A leucine on a helix near the N terminus is the landmark of this site on a DNA-binding protein from the Telluria group. The binder is a 94-residue helical miniprotein.

Target: MNANTDSNTITTLAKLVDCFDEEGFAKLAGVKLSTLDAWRKRGKGPEYVLLGCNYLYPIAGVQRHLSGLVRARSSSGPKRVLL

Starting binder: SSMYRDLARILRRPVRELADPGIRRAIRILIRAIRVRDPRRALRAERRALRALRRALRRSRGAPARDIEFLRKAIRFAESLISETRQEIRRRHQ

In silico complex, binder last:
Amino acid sequence: MNANTDSNTITTLAKLVDCFDEEGFAKLAGVKLSTLDAWRKRGKGPEYVLLGCNYLYPIAGVQRHLSGLVRARSSSGPKRVLL
Amino acid sequence: SSMYRDLARILRRPVRELADPGIRRAIRILIRAIRVRDPRRALRAERRALRALRRALRRSRGAPARDIEFLRKAIRFAESLISETRQEIRRRHQ
């Protein structure tokens, strides 16, 4: 795969294997691609699979990761939910 | 590229888990095509795979919905792959 790989090809591949591609996960999480790169380098963020030069994020892994980050409900003031 | 070789490796388990044998056979044709290194030979193999996938879809009335959904995703991937392979062939002839 060269530098001109069709992004639709990567997206259809990700869907086939039940993953977000990197752009899809960045949009879901509301972060930049550079933030994802920093997370991977620091051992943070959800599980990922590297296929060639493309990072794919299994949907189930993303769901677990996002659930683990959100413990308190957002409100107009701080509220703590006892779990 | 190496992405497509890795894809063949990771698809082995999902393909074994397909219940419909016709769909499984068509996906295996696609997997063989993505291993072809020469772009012109790859294009021919990818087109054969797409035809096999589409035939399997037409004959999938008794297949589980999960298998049919996987097959539809494989068709979209194969279409994108053909487009990419055509672009690679053109780039090599500039």

Structures and outcomes alike are computed, with each binding change reflecting a model's assessment of the predicted interface rather than a measurement.

Initially, binder helices 1 and 4 converge on target Leu13 and Leu16, and helix 1 also reaches target Leu51 on a strand. All swaps are in the binder, and each variant is compared with the working design, the best so far.

## Variant 1

In helix 1, p.Met3His and p.Asp6Val replace residues that both rest on target Leu51. Predicted binding is weaker. His3 moves to target Gly52, and Val6 only grazes target Val49, Leu50 and Leu51. Poorer coverage of Leu51 may outweigh a new contact between binder Leu11 and target Val17.

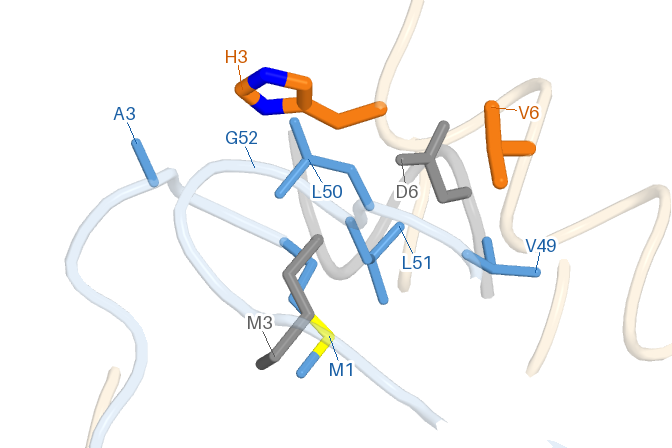
Swaps p.Met3His and p.Asp6Val near target Leu51 and Gly52, with the old binder overlaid on the new pose (old side chains gray, new orange, target blue). Only one of the repeated predictions is pictured each time, with dashes for its possible hydrogen bonds; the discussion ignores those that don't recur across predictions.

## Variant 2

The swap p.Leu7Gln alters a helix 1 contact with target Leu13, while p.Gln87Met changes a helix 4 residue with no stable partner. The pair is predicted to be severely damaging. No reliable pose emerges, plausibly because a polar amide suits the hydrophobic Leu13 surface poorly.

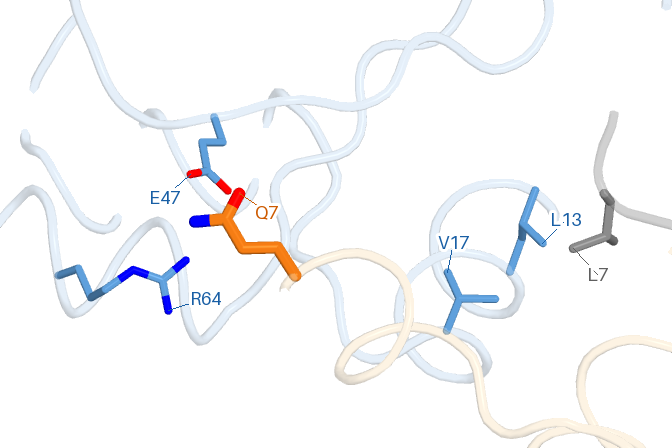
Swap p.Leu7Gln overlaid on the earlier pose, near target Leu13 and Val17.

## Variant 3

Here p.Ser2Arg, at a helix 1 position without lasting contact, accompanies p.Lys73Leu. In helix 4, Lys73 lies against target Lys15 and Leu16 and forms a salt bridge with target Asp18. The predicted effect is strongly negative. The model cannot place the binder confidently, perhaps because leucine cannot pair with Asp18.

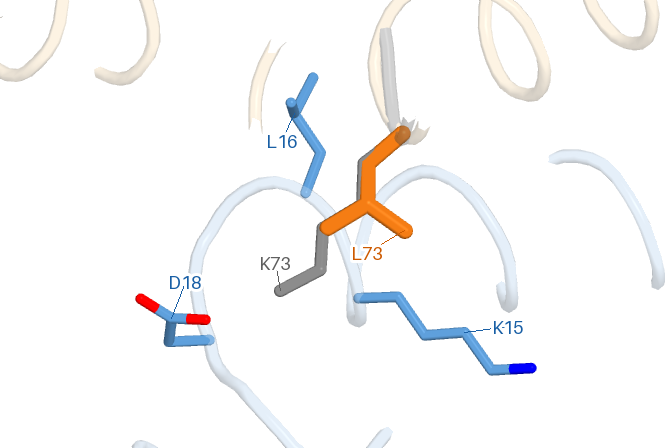
Swap p.Lys73Leu overlaid on the earlier pose, with target Lys15, Leu16 and Asp18.

## Variant 4

This variant combines p.Met3Gln, at the contact with target Leu51, and p.Arg91Leu, where helix 4 brushes target Asn2. It is predicted to be neutral, and the working design stands. Gln3 hydrogen-bonds to target Asn54, while Leu91 has no steady partner. In a shifted pose, binder Tyr4 gains target Leu13 and binder Asp6 loses Leu51, so gains and losses may cancel.

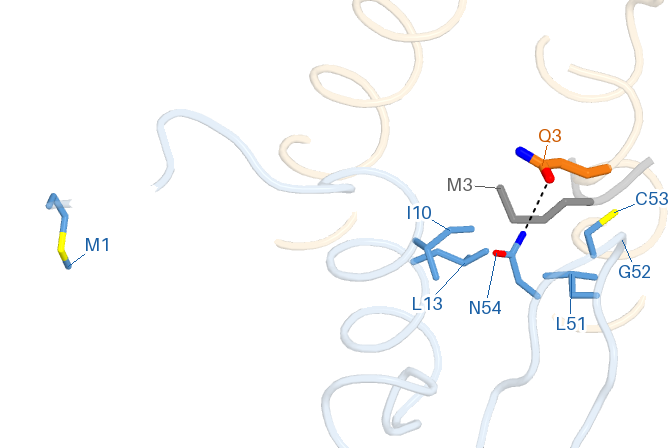
Swap p.Met3Gln with target Leu51, Gly52 and Asn54.

## Variant 5

Helix 4 receives p.Phe77Val, p.Leu81Pro and p.Glu84Asp. Phe77 spans target Thr9, Thr12, Leu13 and Leu16, Leu81 skims target Thr9, and Glu84 meets target Thr5. Predicted binding is much weaker. The pose is uncertain. Valine lacks the ring's reach and proline disrupts helices, so either could be responsible.

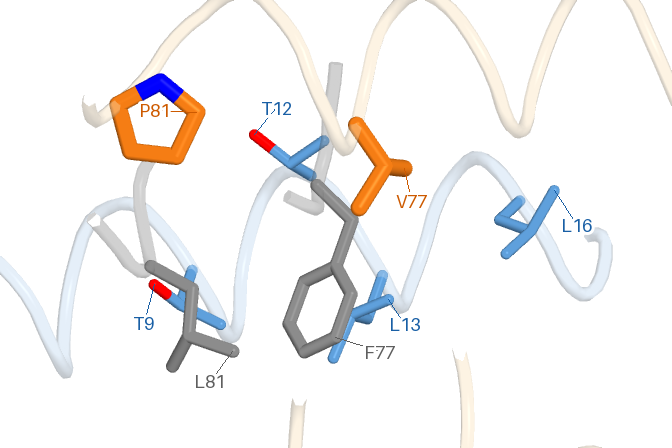
Swaps p.Phe77Val and p.Leu81Pro with target Thr9, Thr12, Leu13 and Leu16.

## Variant 6

With p.Phe77His and p.Leu81Tyr, the ring over target Leu13 and Leu16 changes along with the light contact at target Thr9. Together they are predicted to impair binding greatly. No dependable pose results. Histidine may be too polar for the leucines, or tyrosine too bulky at position 81.

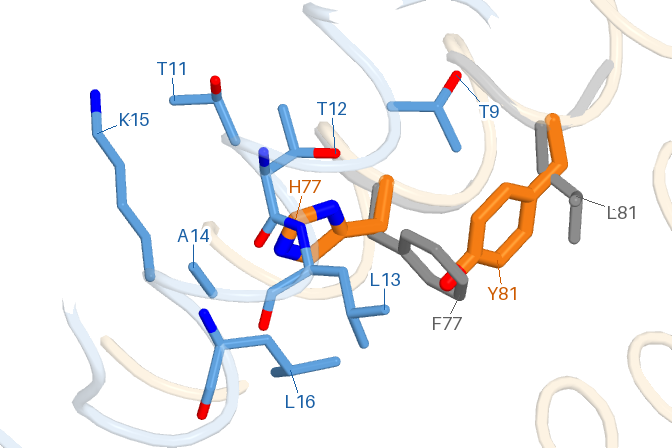
Swaps p.Phe77His and p.Leu81Tyr overlaid on the earlier pose, near target Thr9, Leu13 and Leu16.

## Variant 7

In helix 4, p.Glu84Asp shortens the residue touching target Thr5, and p.Arg86Glu reverses a charge with no steady target contact. The combination is predicted to be beneficial and becomes the working design.

Asp84 packs against target Asp6 and hydrogen-bonds to its backbone, despite their like charges. Binder Ile34 gains a backbone hydrogen bond with target Met1, and binder Phe77 trades target Leu16 for Met1. The shorter acid may fit the loop better, although Glu86, still unengaged, could act indirectly.

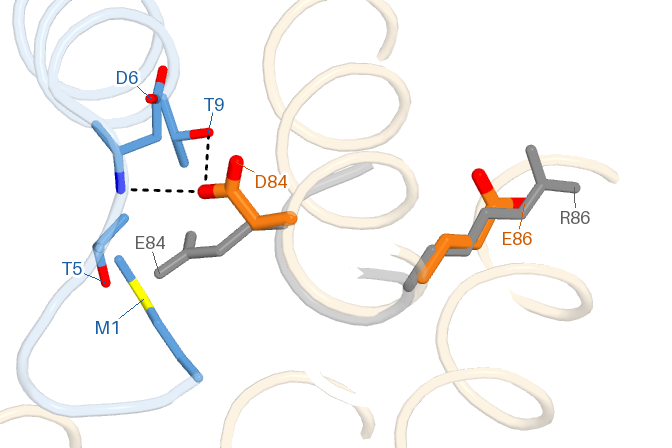
Swaps p.Glu84Asp and p.Arg86Glu, with target Thr5, Asp6 and Thr9.

## Variant 8

The swap p.Leu7Phe enlarges a residue touching target Leu13 and Leu51, and p.Arg76Asp changes a helix 4 residue grazing target Thr12. Both together are predicted to be tolerated, without a gain, and are not retained. Phe7 adds target Thr9 and Ile10, while Asp76 stays peripheral. Binder Phe77 regains target Leu16, but several contacts with target Met1 disappear, possibly offsetting the broader packing.

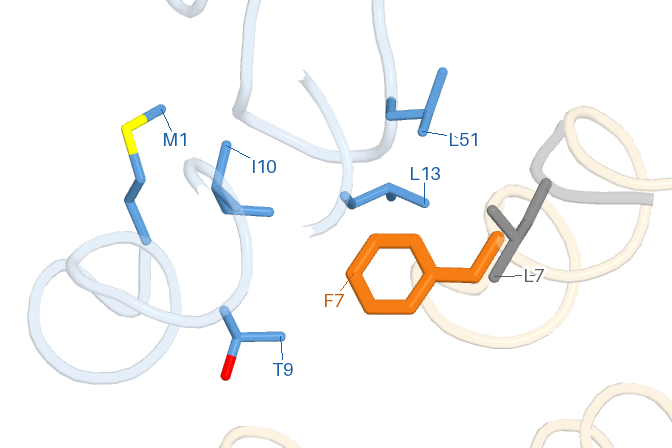
Swap p.Leu7Phe with target Thr9, Ile10, Leu13 and Leu51.

## Variant 9

Both p.Leu7Val and p.Phe77Lys affect residues on target Leu13. Leu7 also touches target Leu51, and Phe77 touches target Met1, Thr9 and Thr12. The result is predicted to be highly deleterious. No credible pose is found, probably because a flexible, charged lysine replaces the broad hydrophobic ring poorly, though the smaller valine may contribute.

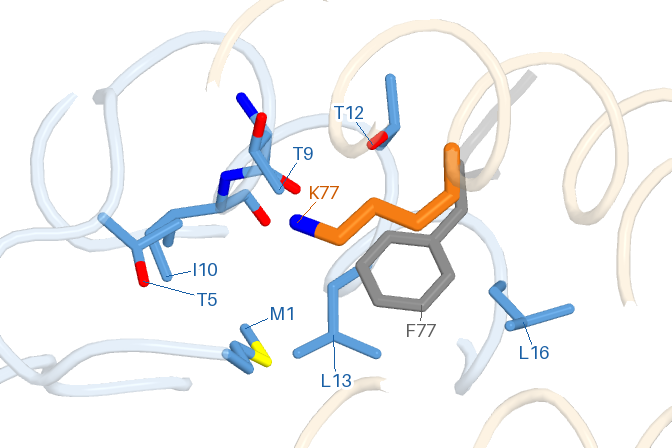
Swap p.Phe77Lys overlaid on the earlier pose, near target Thr9, Thr12, Leu13 and Leu16.

## Variant 10

Now p.Arg76Asp, at the faint contact with target Thr12, is paired with p.Ile29Arg, a helix 2 position with no stable partner. Predicted binding is stronger, and both enter the working design.

Asp76 settles against Thr12 and binder Met3 moves from target Met1 to Ile10, while Arg29 remains unengaged. The bond from binder Ile34 to Met1 and the contact of binder Ile10 with target Val17 lapse. These exchanges do not clearly explain the gain, and Asp76 was also present in the neutral variant 8.

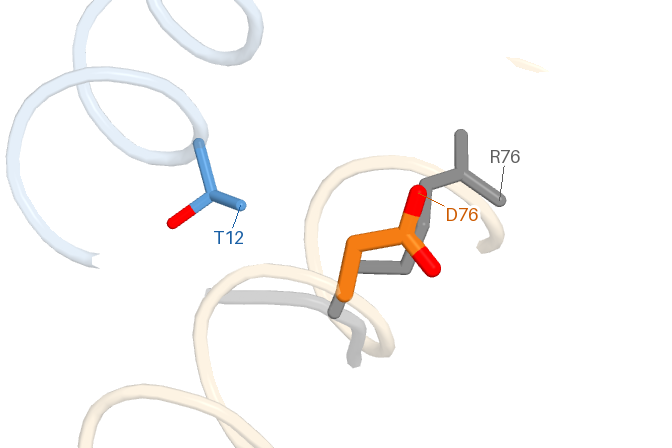
Swap p.Arg76Asp beside target Thr12.

## Variant 11

The swaps p.Ser80Tyr and p.Asp84Asn alter helix 4, where Ser80 hydrogen-bonds to target Asn8 and Thr9, and Asp84 to Thr9 and the target Asp6 backbone. The predicted effect is negative. Tyr80 lies across target Asn8, Thr9 and Thr12, and Asn84 touches target Thr5. Each keeps a backbone hydrogen bond, but the side-chain bonds to Asn8 and Thr9 vanish, a likely cost that added bulk does not repay.

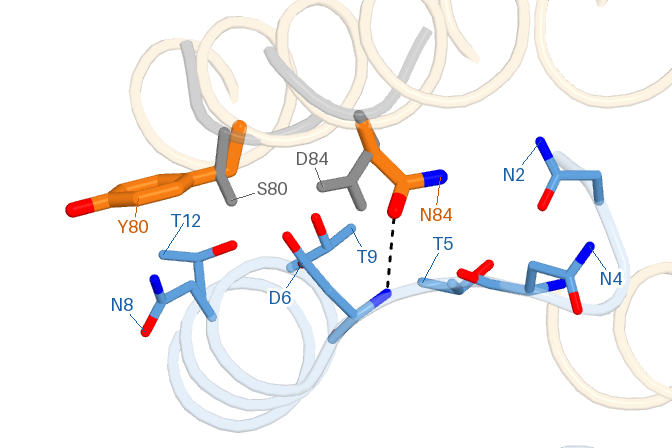
Swaps p.Ser80Tyr and p.Asp84Asn with target Thr5, Asp6, Asn8, Thr9 and Thr12.

## Variant 12

None of the residues replaced by p.Pro14Met (helix 1), p.Arg29Val (helix 2) and p.Gln87Arg (helix 4) contacts the target consistently. The set is predicted to improve binding and is carried forward.

Met14 packs against target Val17, which binder Ile10 also regains. Arg87 forms a salt bridge with target Asp6, possibly easing its repulsion of binder Asp84, and Val29 remains out of contact. Binder Ser80 shifts side-chain hydrogen bonding from target Thr9 to Thr12. Extension at both ends of the interface is a plausible explanation, though no swap is isolated.

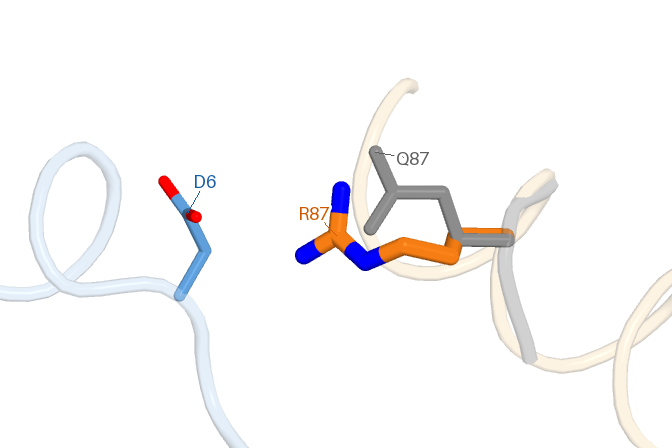
Swap p.Gln87Arg beside target Asp6.

## Variant 13

Here p.Phe77Leu, p.Ser80Ala and p.Asp84Leu replace the ring over target Leu13 and Leu16 and the groups hydrogen-bonding to target Asp6, Asn8, Thr9 and Thr12. Predicted binding is far weaker. The binder has no well-defined placement, presumably because aliphatic side chains cannot supply those bonds and leucine covers less surface than phenylalanine.

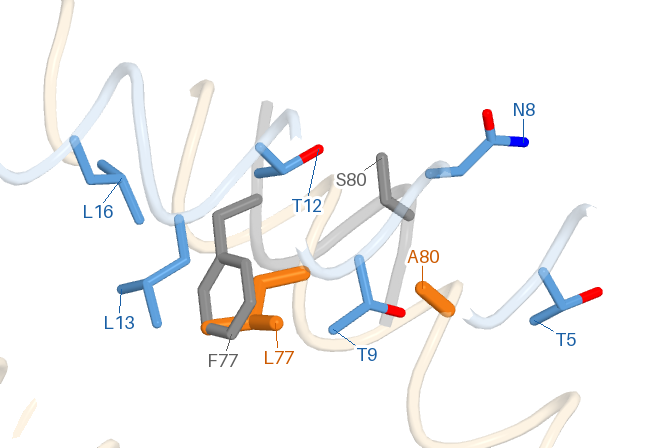
Swaps p.Phe77Leu and p.Ser80Ala with target Asn8, Thr9, Thr12, Leu13 and Leu16.

## Variant 14

The swaps p.Tyr4Trp (helix 1) and p.Ala74Glu (helix 4) change light contacts: Tyr4 brushes target Asn2, Thr5, Thr9 and Leu13, and Ala74 target Leu16. They are predicted to be strongly deleterious. Trp4 lies on target Met1 and Asn2, and Glu74 still only skims Leu16. The pose shifts, with binder Met3 leaving target Ile10 and Gly52 and displacing binder Leu7 on Leu13. The larger ring or a charge beside Leu16 may upset the fit.

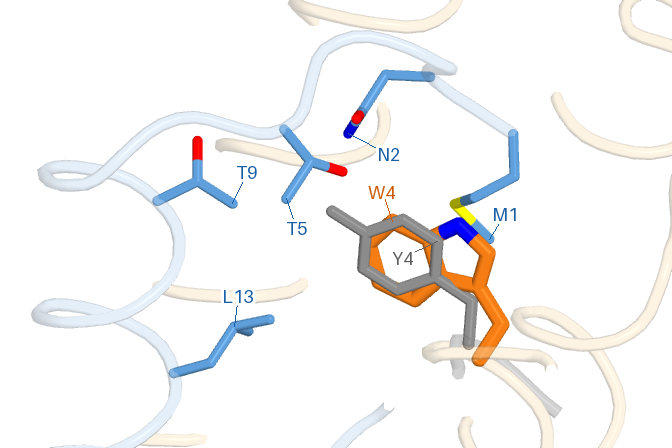
Swap p.Tyr4Trp with target Met1, Asn2, Thr5, Thr9 and Leu13.

## Variant 15

In helix 1, p.Leu7Val and p.Leu11Ala shorten the residues on target Leu13 and Leu16, respectively. This is predicted to impair binding. Val7 still reaches Leu13, but Ala11 loses Leu16, the likelier cause. The surviving pose also suggests that Lys77 was the larger problem in variant 9.

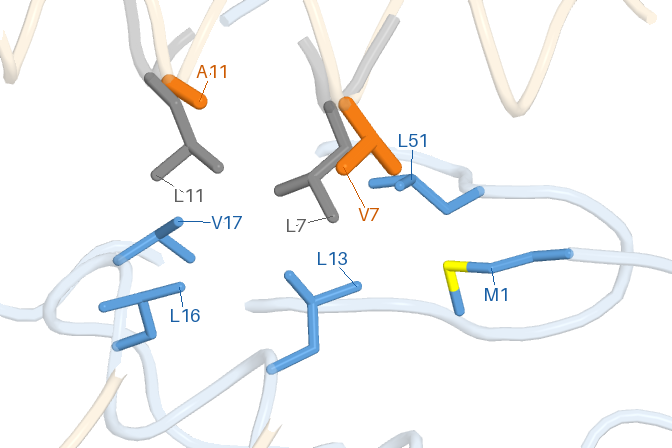
Swaps p.Leu7Val and p.Leu11Ala with target Leu13, Leu16 and Val17.

## Variant 16

In helix 4, p.Ala74Leu and p.Asp76Ser replace residues that lightly touch target Leu16 and Thr12, respectively. The predicted effect is sharply negative. No trustworthy pose remains, and such faint contacts explain little. Considered with variant 14, the result hints that position 74 lacks room for larger side chains.

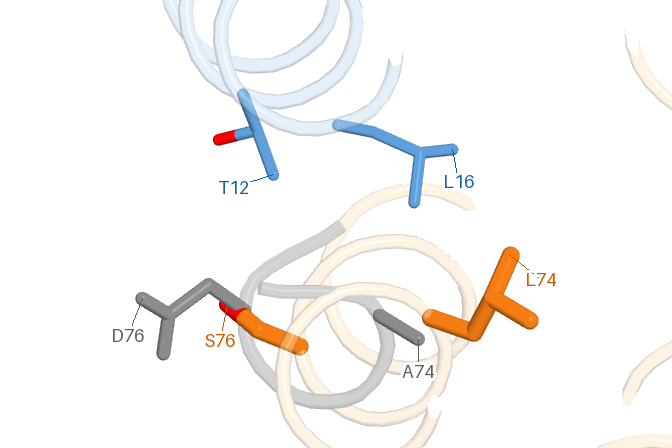
Swaps p.Ala74Leu and p.Asp76Ser with target Thr12 and Leu16.

## The resulting design

Variant 12 is the best overall, with a confidently modelled interface and much stronger predicted binding than the start. It carries p.Pro14Met, p.Ile29Val, p.Arg76Asp, p.Glu84Asp, p.Arg86Glu and p.Gln87Arg.

Final binder: SSMYRDLARILRRMVRELADPGIRRAIRVLIRAIRVRDPRRALRAERRALRALRRALRRSRGAPARDIEFLRKAIDFAESLISDTEREIRRRHQ

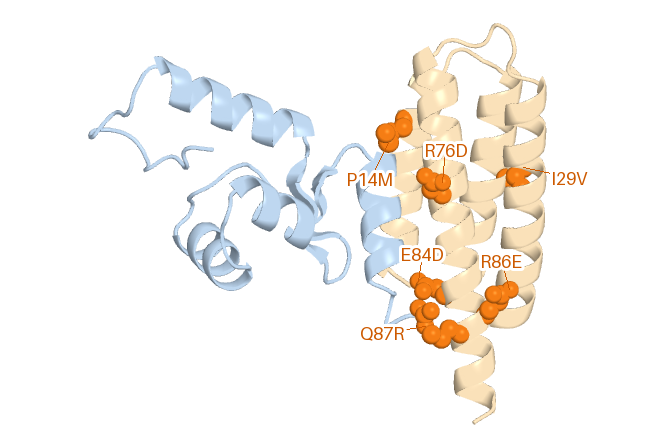
The final complex, with the target pale blue, the binder pale orange and side chains differing from the start as orange spheres.

The predictions favor a hydrophobic center on target Leu13 and Leu16, covered by binder Phe77, Leu11, Phe70 and a leucine or phenylalanine at position 7. Binder Ile10 and Met14 extend this surface to target Val17, and Met3 reaches target Leu51, although glutamine appears tolerated there.

Around that center, they favor well-matched polar groups: a small hydroxyl at binder position 80 for target Asn8, Thr9 and Thr12, a short acid at 84 for target Thr9 and the Asp6 backbone, and binder Lys73 and Arg87 opposite target Asp18 and Asp6.

Because swaps were made in groups, individual effects remain inferences. On that basis, the predictions argue against replacing binder Phe77, placing a polar residue at 7, shortening Leu11, enlarging positions 4, 74 or 80, putting proline in helix 4, or exchanging these polar contacts for hydrophobic ones.